# A minibinder against a putative antidote protein from Duganella lactea

The starting design was a 94-residue minibinder that rested its second and third helices against a putative addiction module antidote protein from Duganella lactea.

Starting design: MPKKVKTKEEALEYVRRRGEELLEAIRAYKEEHPDDLGDPPNLAVLNDLIQSFIRFMDELFEYLKDAGFEKEAIAQIDLAMFRYYWEALRLLDA

Target, possibly one domain of the full protein: MPDYHPYDFAAALVDAASIKTFLSEALQPGDMRYFSAALTIVGRSKGITELAVKTALPHEQIAAALTAPDNLRSATTCAILQAIGLQLHPSSAS

The predicted pose of the binder on its target:
């Protein structure tokens, strides 16, 4: 493929609230490959600094976990989602 | 230029219209080139389509920031742009 420069989708994700909005919308279609791609974007964002504070996890650990190919299976990813009030189990939200 | 976009809903509609135009252009080009899509001149056309959408996203993002849209609204619009970009890349890989 010729060179092209993807737009920086992470630039919009400046805090935990923006990340929650982004990931909540990304979860709605139910396509976990799409959601995994959205997690990767979050992992590059400035907003993970606030998530690091909320979870007491190092910023670099969060970035590495969210950008990893298996990010859906990471305990760090689970901790991040819990910190912003999201779950991957739709039937458990009663 | 998206200078007349004043609400989140207008921005989302603009993204939808431009995103659908991108996807349709890619589909139409692939249909015209069923056996030679991988040849360099055809790849250059596909790259130009992607680059044009990247410029649209950059311009819209800068406009939304300058126009003072709320952070959560920008995050929703960002995800909408990501959805079309992600679908476009999937069409290129198909």
């Amino acid at each position: 493929m010729p060179d092209y420069h993807p737009y920086d989708f992470a630039a919009a994700l400046v805090d935990a609230a923006s990340i929650k909005t982004f990931l909540s919308e990304a979860l709605q279609p139910g396509d976990m490959r799409y959601f995994s791609a959205a997690l990767t974007i979050v992992g590059r964002s400035k907003g993970i600094t606030e998530l690091a504070v909320k979870t007491a996890l190092p910023h670099e650990q969060i970035a590495a976990a969210l950008t990893a190919p298996d990010n859906l299976r990471s305990a760090t990813t689970c901790a991040i989602l819990q910190a912003i009030g999201l779950q991957l189990h739709p039937s458990s939200a009663s | 230029m998206p200078k007349k976009v004043k609400t989140k809903e207008e921005a989302l509609e603009y993204v939808r219209r431009r995103g659908e135009e991108l996807l349709e252009a890619i589909r139409a080009y692939k249909e015209e080139h069923p056996d030679d899509l991988g040849d360099p001149p055809n790849l250059a056309v596909l790259n130009d389509l992607i680059q044009s959408f990247i410029r649209f996203m950059d311009e819209l993002f800068e406009y939304l920031k300058d126009a003072g849209f709320e952070k959560e609204a920008i995050a929703q619009i960002d995800l909408a742009m990501f959805r079309y970009y992600w679908e476009a890349l999937r069409l290129l890989d198909a």

On helix 2, the binder's I54, M57 and F61 gathered around Y7 in a target loop. Helix 3 ran from a salt bridge between K71 and target D15 to W86, beside target R33 and Y34. Along the way, F82 nestled among the target's F9, Y34, A37, A38 and I41.

All structures and outcomes here were estimated by computation, and none was measured. Each step made substitutions in the running best binder and was compared with it.

1. Q51→H, M81→W and R90→E together ranked far worse. The variant could not be placed reliably on the target. M81 had lain against target Y7, where tryptophan may have been too bulky, but the three effects could not be separated.

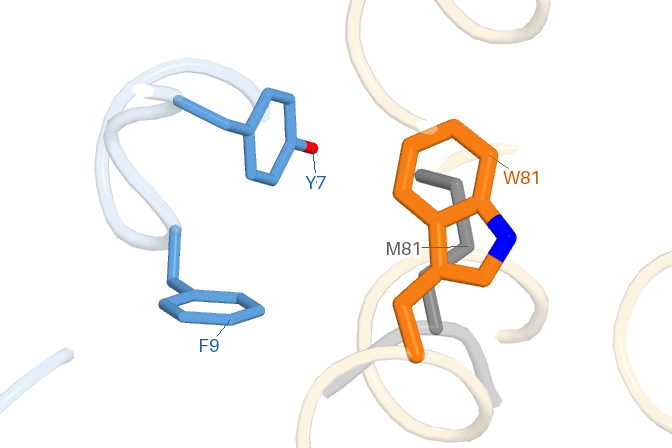
M81→W near target Y7 and F9, with the old side chain gray, the new one orange and target residues blue. These views use one predicted model apiece and draw its polar contacts as dashes; the text follows the consensus of the predictions, so the two can differ.

2. The predicted effect of F82→W with R83→K was strongly negative. Again, no dependable binding arrangement emerged. The larger ring may have overfilled the hydrophobic pocket around F82, or lysine may have replaced arginine poorly against target Y34.

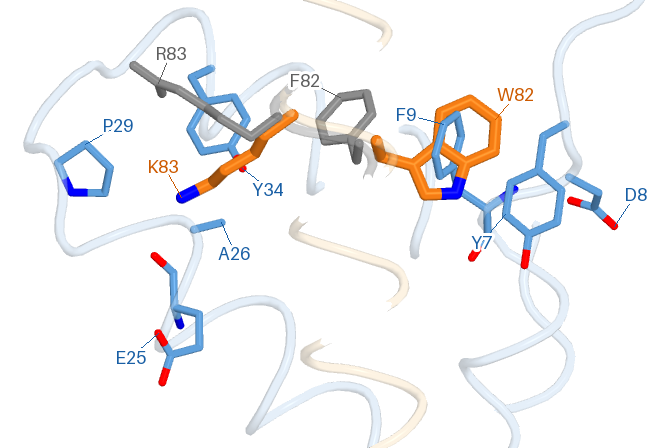
F82→W and R83→K, laid onto the earlier pose, near target F9, E25, P29 and Y34.

3. Q51→M with D78→L was computed to be highly unfavorable. Position 51 gave up a marginal contact with target D3. Aspartate 78 had rested against target F9 and A12, whereas leucine met Y7. The binder's A75 and M81 also lost contacts, suggesting that helix 3 sat differently.

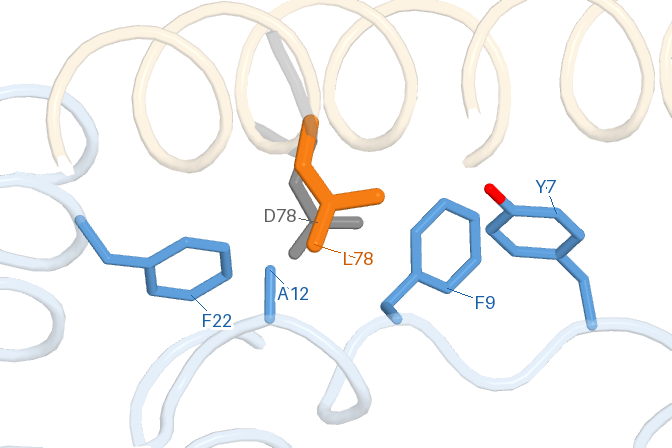
D78→L among target Y7, F9, A12 and F22.

4. D78→Y with R90→M was far inferior by the score. Methionine removed a positive charge near target R33 but found no lasting partner. Tyrosine reached target A11 and A12, while the binder's F61, A75 and M81 lost contacts, perhaps displaced by the large ring.

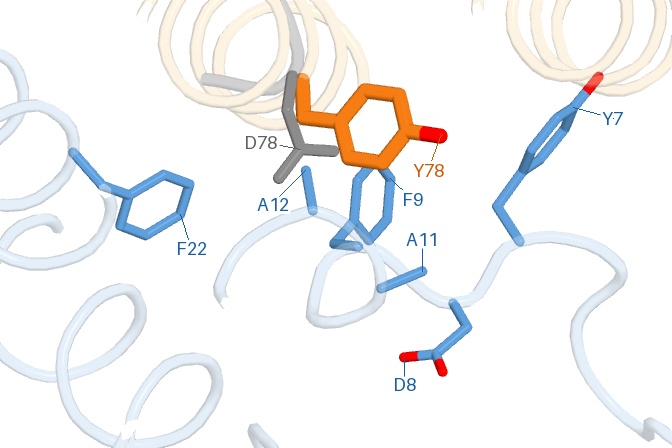
D78→Y beside target Y7, F9, A11 and A12.

5. M57→N ranked better and became the running best. Methionine had touched target Y7 and F9, and asparagine kept only Y7. However, the binder's I54 now reached target F9, and its E72 met target A17. The shorter side chain may have let its neighbors settle closer.

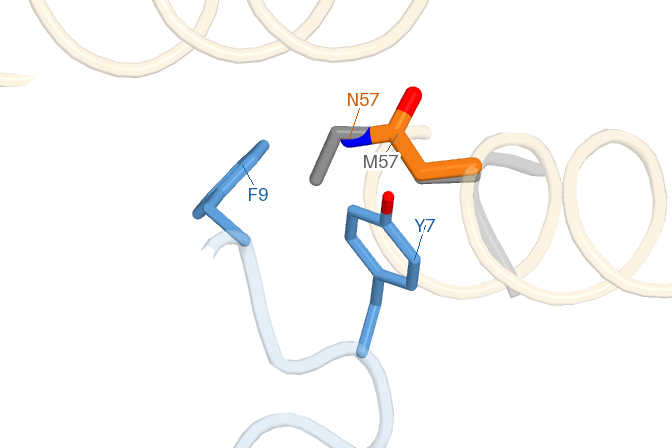
M57→N beside target Y7 and F9.

6. R55→I, Q76→D and M81→F had a large negative predicted effect. The variant's placement was too uncertain to read contacts from. Aspartate at 76 may have repelled target E25, where glutamine had rested, or a rigid ring at 81 may have crowded target Y7.

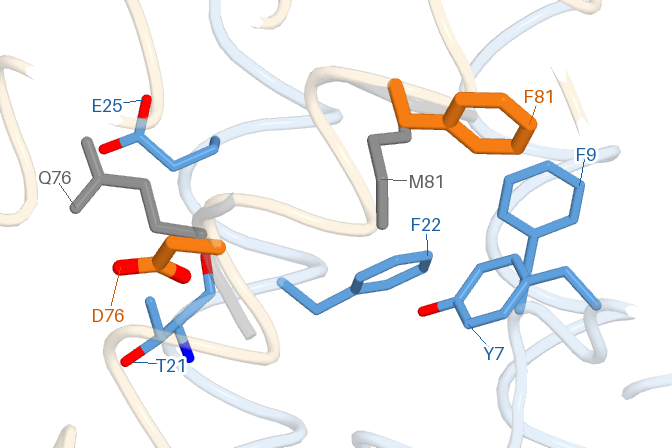
M81→F and Q76→D, laid onto the earlier pose, near target Y7, F9, T21 and E25.

7. I54→S with W86→Y was computed to be favorable, and both were carried forward. Serine exchanged packing against target P6, Y7 and F9 for a hydrogen bond to the Y7 backbone. Tyrosine left target R33, lay against Y34 and A37, and hydrogen-bonded to the Y34 backbone. Hydroxyls suit exposed backbone groups, though either substitution could have supplied the gain.

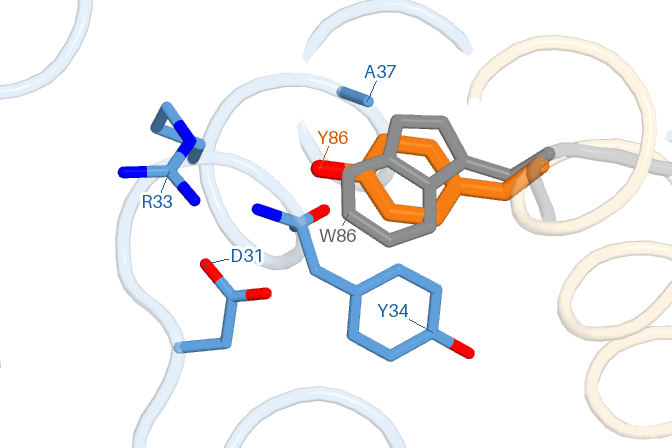
W86→Y beside target D31, R33, Y34 and A37.

8. I50→F, Q76→K and D78→V ranked far worse. Phenylalanine gained contacts with target P2 and Y4, and lysine formed a salt bridge with target E25. Valine kept the packing of D78 but lost the hydrogen bond it made to target Y7 in the running best, a loss that may have outweighed the additions.

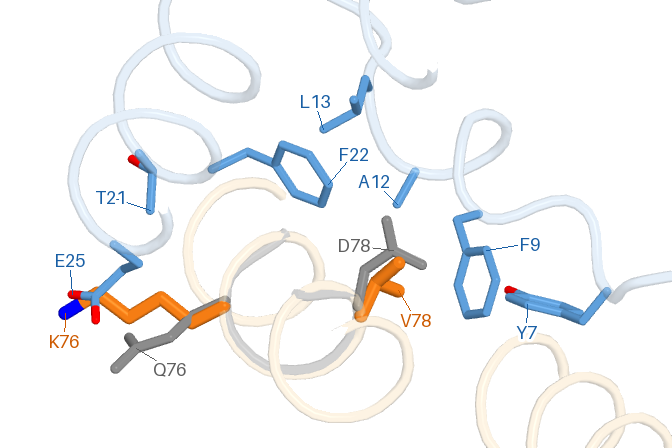
D78→V and Q76→K near target Y7, F9, A12, T21 and E25.

9. R83→E alone was computed to be strongly unfavorable. Arginine had leaned on target Y34, and with glutamate no reliable complex was predicted. Reversing the charge plausibly brought repulsion from acidic target residues such as E25.

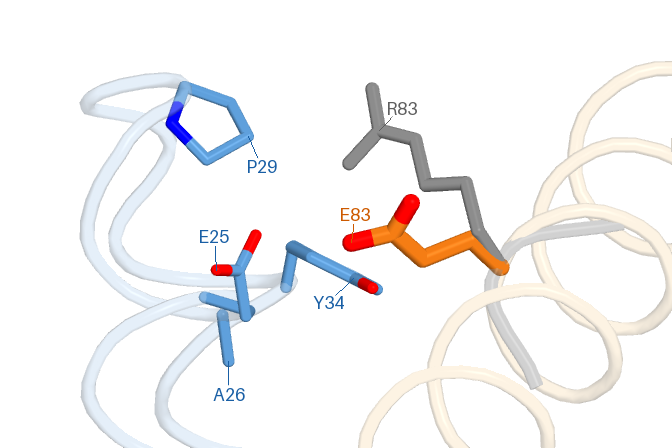
R83→E, laid onto the earlier pose, near target E25, A26, P29 and Y34.

10. N57→M, K71→P and D78→A were together far inferior by the score. Methionine regained target F9, and proline still touched target V14, although proline can strain a helix. Alanine only grazed the target, and the hydrogen bonds from binder positions 54 and 78 to target Y7 disappeared.

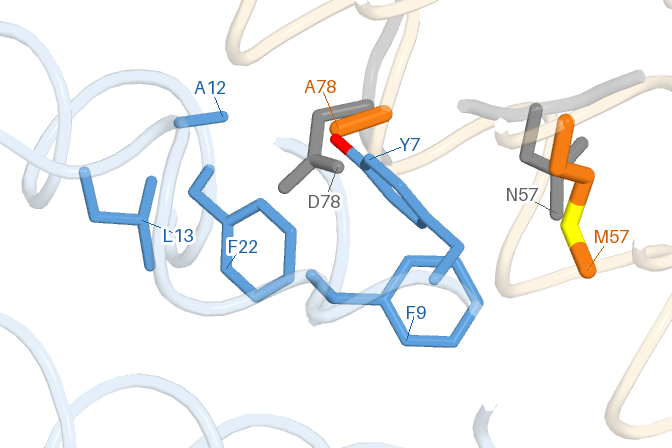
D78→A and N57→M near target Y7, F9, A12 and F22.

11. D78→A by itself also ranked far worse. The aspartate's hydrogen bond to target Y7 and its close packing were gone, as was the bond from binder S54 to that tyrosine's backbone. New contacts at binder K71 and Q76 did not compensate. This isolated the cost of losing D78, which probably helped hold the target loop in place.

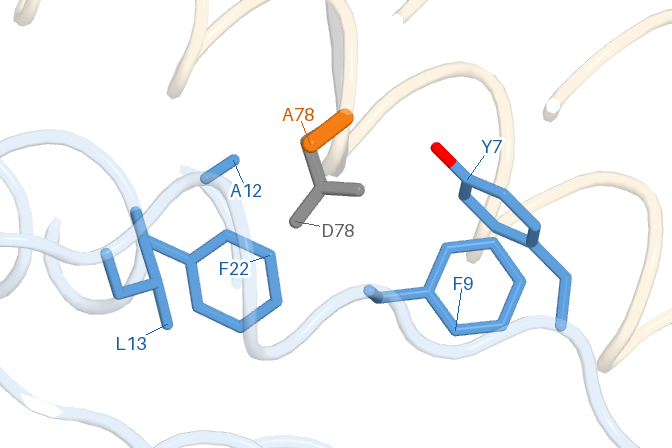
D78→A among target Y7, F9, A12, L13 and F22.

12. The predicted effect of S54→M was about neutral, so serine stayed. Methionine replaced the hydrogen bond to the target's Y7 backbone with packing against Y7 and F9. Apparently either kind of contact served this position.

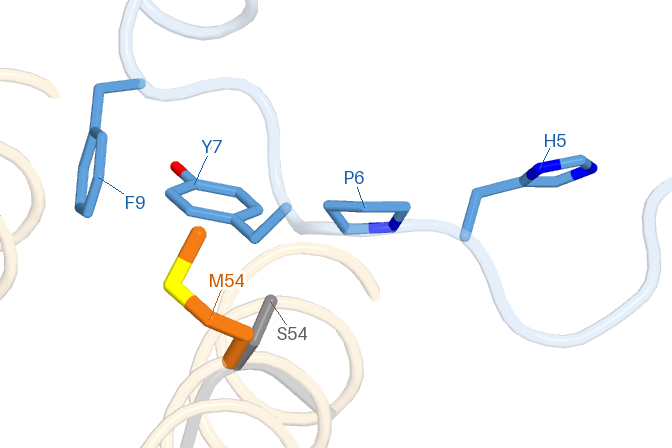
S54→M beside target H5, P6, Y7 and F9.

13. Y86→N ranked worse. Asparagine still touched target Y34 but lost the bond to its backbone and the contact with A37. Polarity alone seemed insufficient, since the ring had provided both surface and reach.

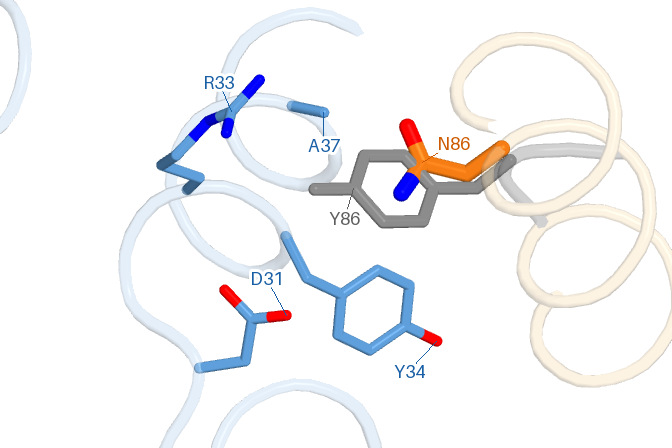
Y86→N beside target D31, R33, Y34 and A37.

14. K3→E, D58→N and L79→A were superior by the score, and all entered the running best. Position 3 made no lasting contact before or after. Asparagine stayed against target Y7 and added a hydrogen bond to the H5 backbone. Alanine gave up target A26 but kept F22 and E25, while its own backbone bonded to target Y34. The binder's D78 and F82 now reached target F22, and its Q76 bonded to target E25. Trimming leucine may have let helix 3 approach, though it was never tested alone.

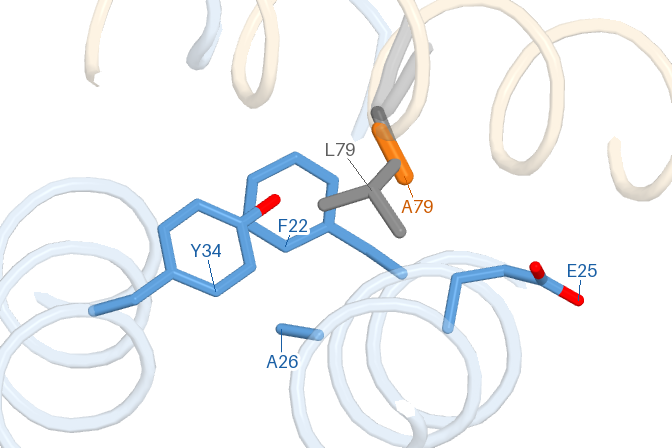
L79→A beside target F22, E25, A26 and Y34.

15. For I74→Y with R83→M, the predicted effect was negative. Tyrosine, like isoleucine, merely brushed target A12. Methionine kept target Y34 and bonded to it through its own backbone, but lost target P29 and the positive charge. Binder D78 also stopped packing against target Y7. Any of these losses could have mattered.

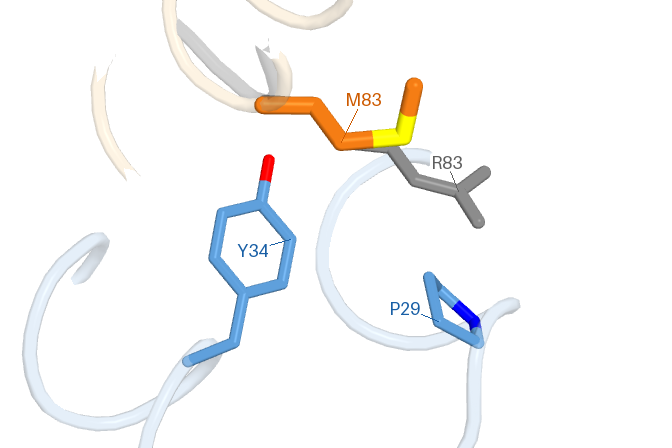
R83→M beside target P29 and Y34.

16. N58→I, Q76→V and F82→I ranked far worse. Positions 58 and 76 lost their hydrogen bonds to the target's H5 backbone and E25, respectively. Isoleucine at 82 fell short of target A37 and A38, probably leaving the pocket underfilled. The polar and packing losses could not be told apart.

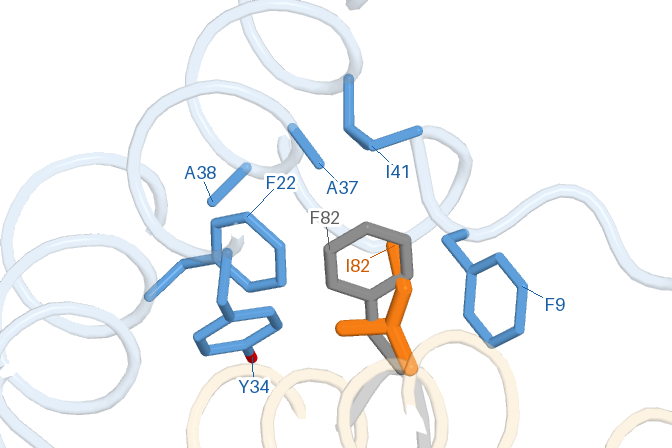
F82→I among target F9, F22, Y34, A37, A38 and I41.

17. A75→N, Q76→R and R90→W were computed to be highly unfavorable. Asparagine added hydrogen bonds to target S18 and the A12 backbone, arginine formed a salt bridge with target E25, and tryptophan found no stable partner. Meanwhile, binder F61 lost target A11, and binder D78 lost target A12. The contacts did not clearly explain so large a drop, though extra bulk at 75 may have wedged the surfaces apart.

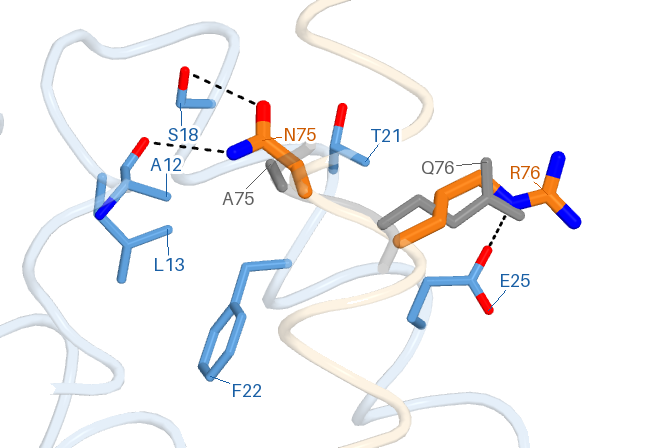
A75→N and Q76→R near target A12, S18, T21 and E25.

The overall best came from step 14. It carried K3→E, I54→S, M57→N, D58→N, L79→A and W86→Y, ranked far better than the start, and had a confidently predicted interface.

Final design: MPEKVKTKEEALEYVRRRGEELLEAIRAYKEEHPDDLGDPPNLAVLNDLIQSFSRFNNELFEYLKDAGFEKEAIAQIDAAMFRYYYEALRLLDA

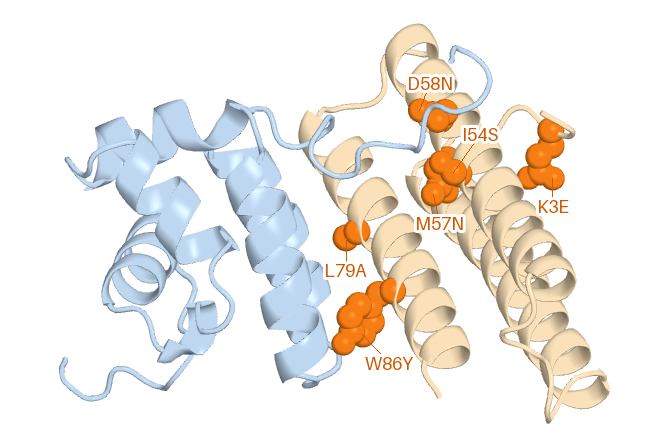
The whole final complex, with the target pale blue, the binder pale orange and side chains that differ from the start as orange spheres.

Against the target's Y7 loop, the predictions favored compact polar side chains on the binder: N57, N58 as part of a combined change, and above all D78. Every variant that replaced this aspartate ranked far worse. The binder's F61 and M81 supplied hydrophobic packing there, while position 54 accepted serine or methionine.

Against the target's helices, the predictions favored small residues at binder positions 75 and 79, glutamine at 76, phenylalanine in the pocket at 82, arginine at 83, and tyrosine at 86 to reach the target's Y34 backbone. Of these, only 83 and 86 were probed singly.

The predictions argued for avoiding an acid at 83, a short replacement at 86 and, more tentatively, extra bulk at 75 or 81 and a differently sized residue at 82. They favored a close fit that preserved the hydrogen bonds to the target's Y7 and Y34, and added salt bridges did not rescue designs that disturbed that fit.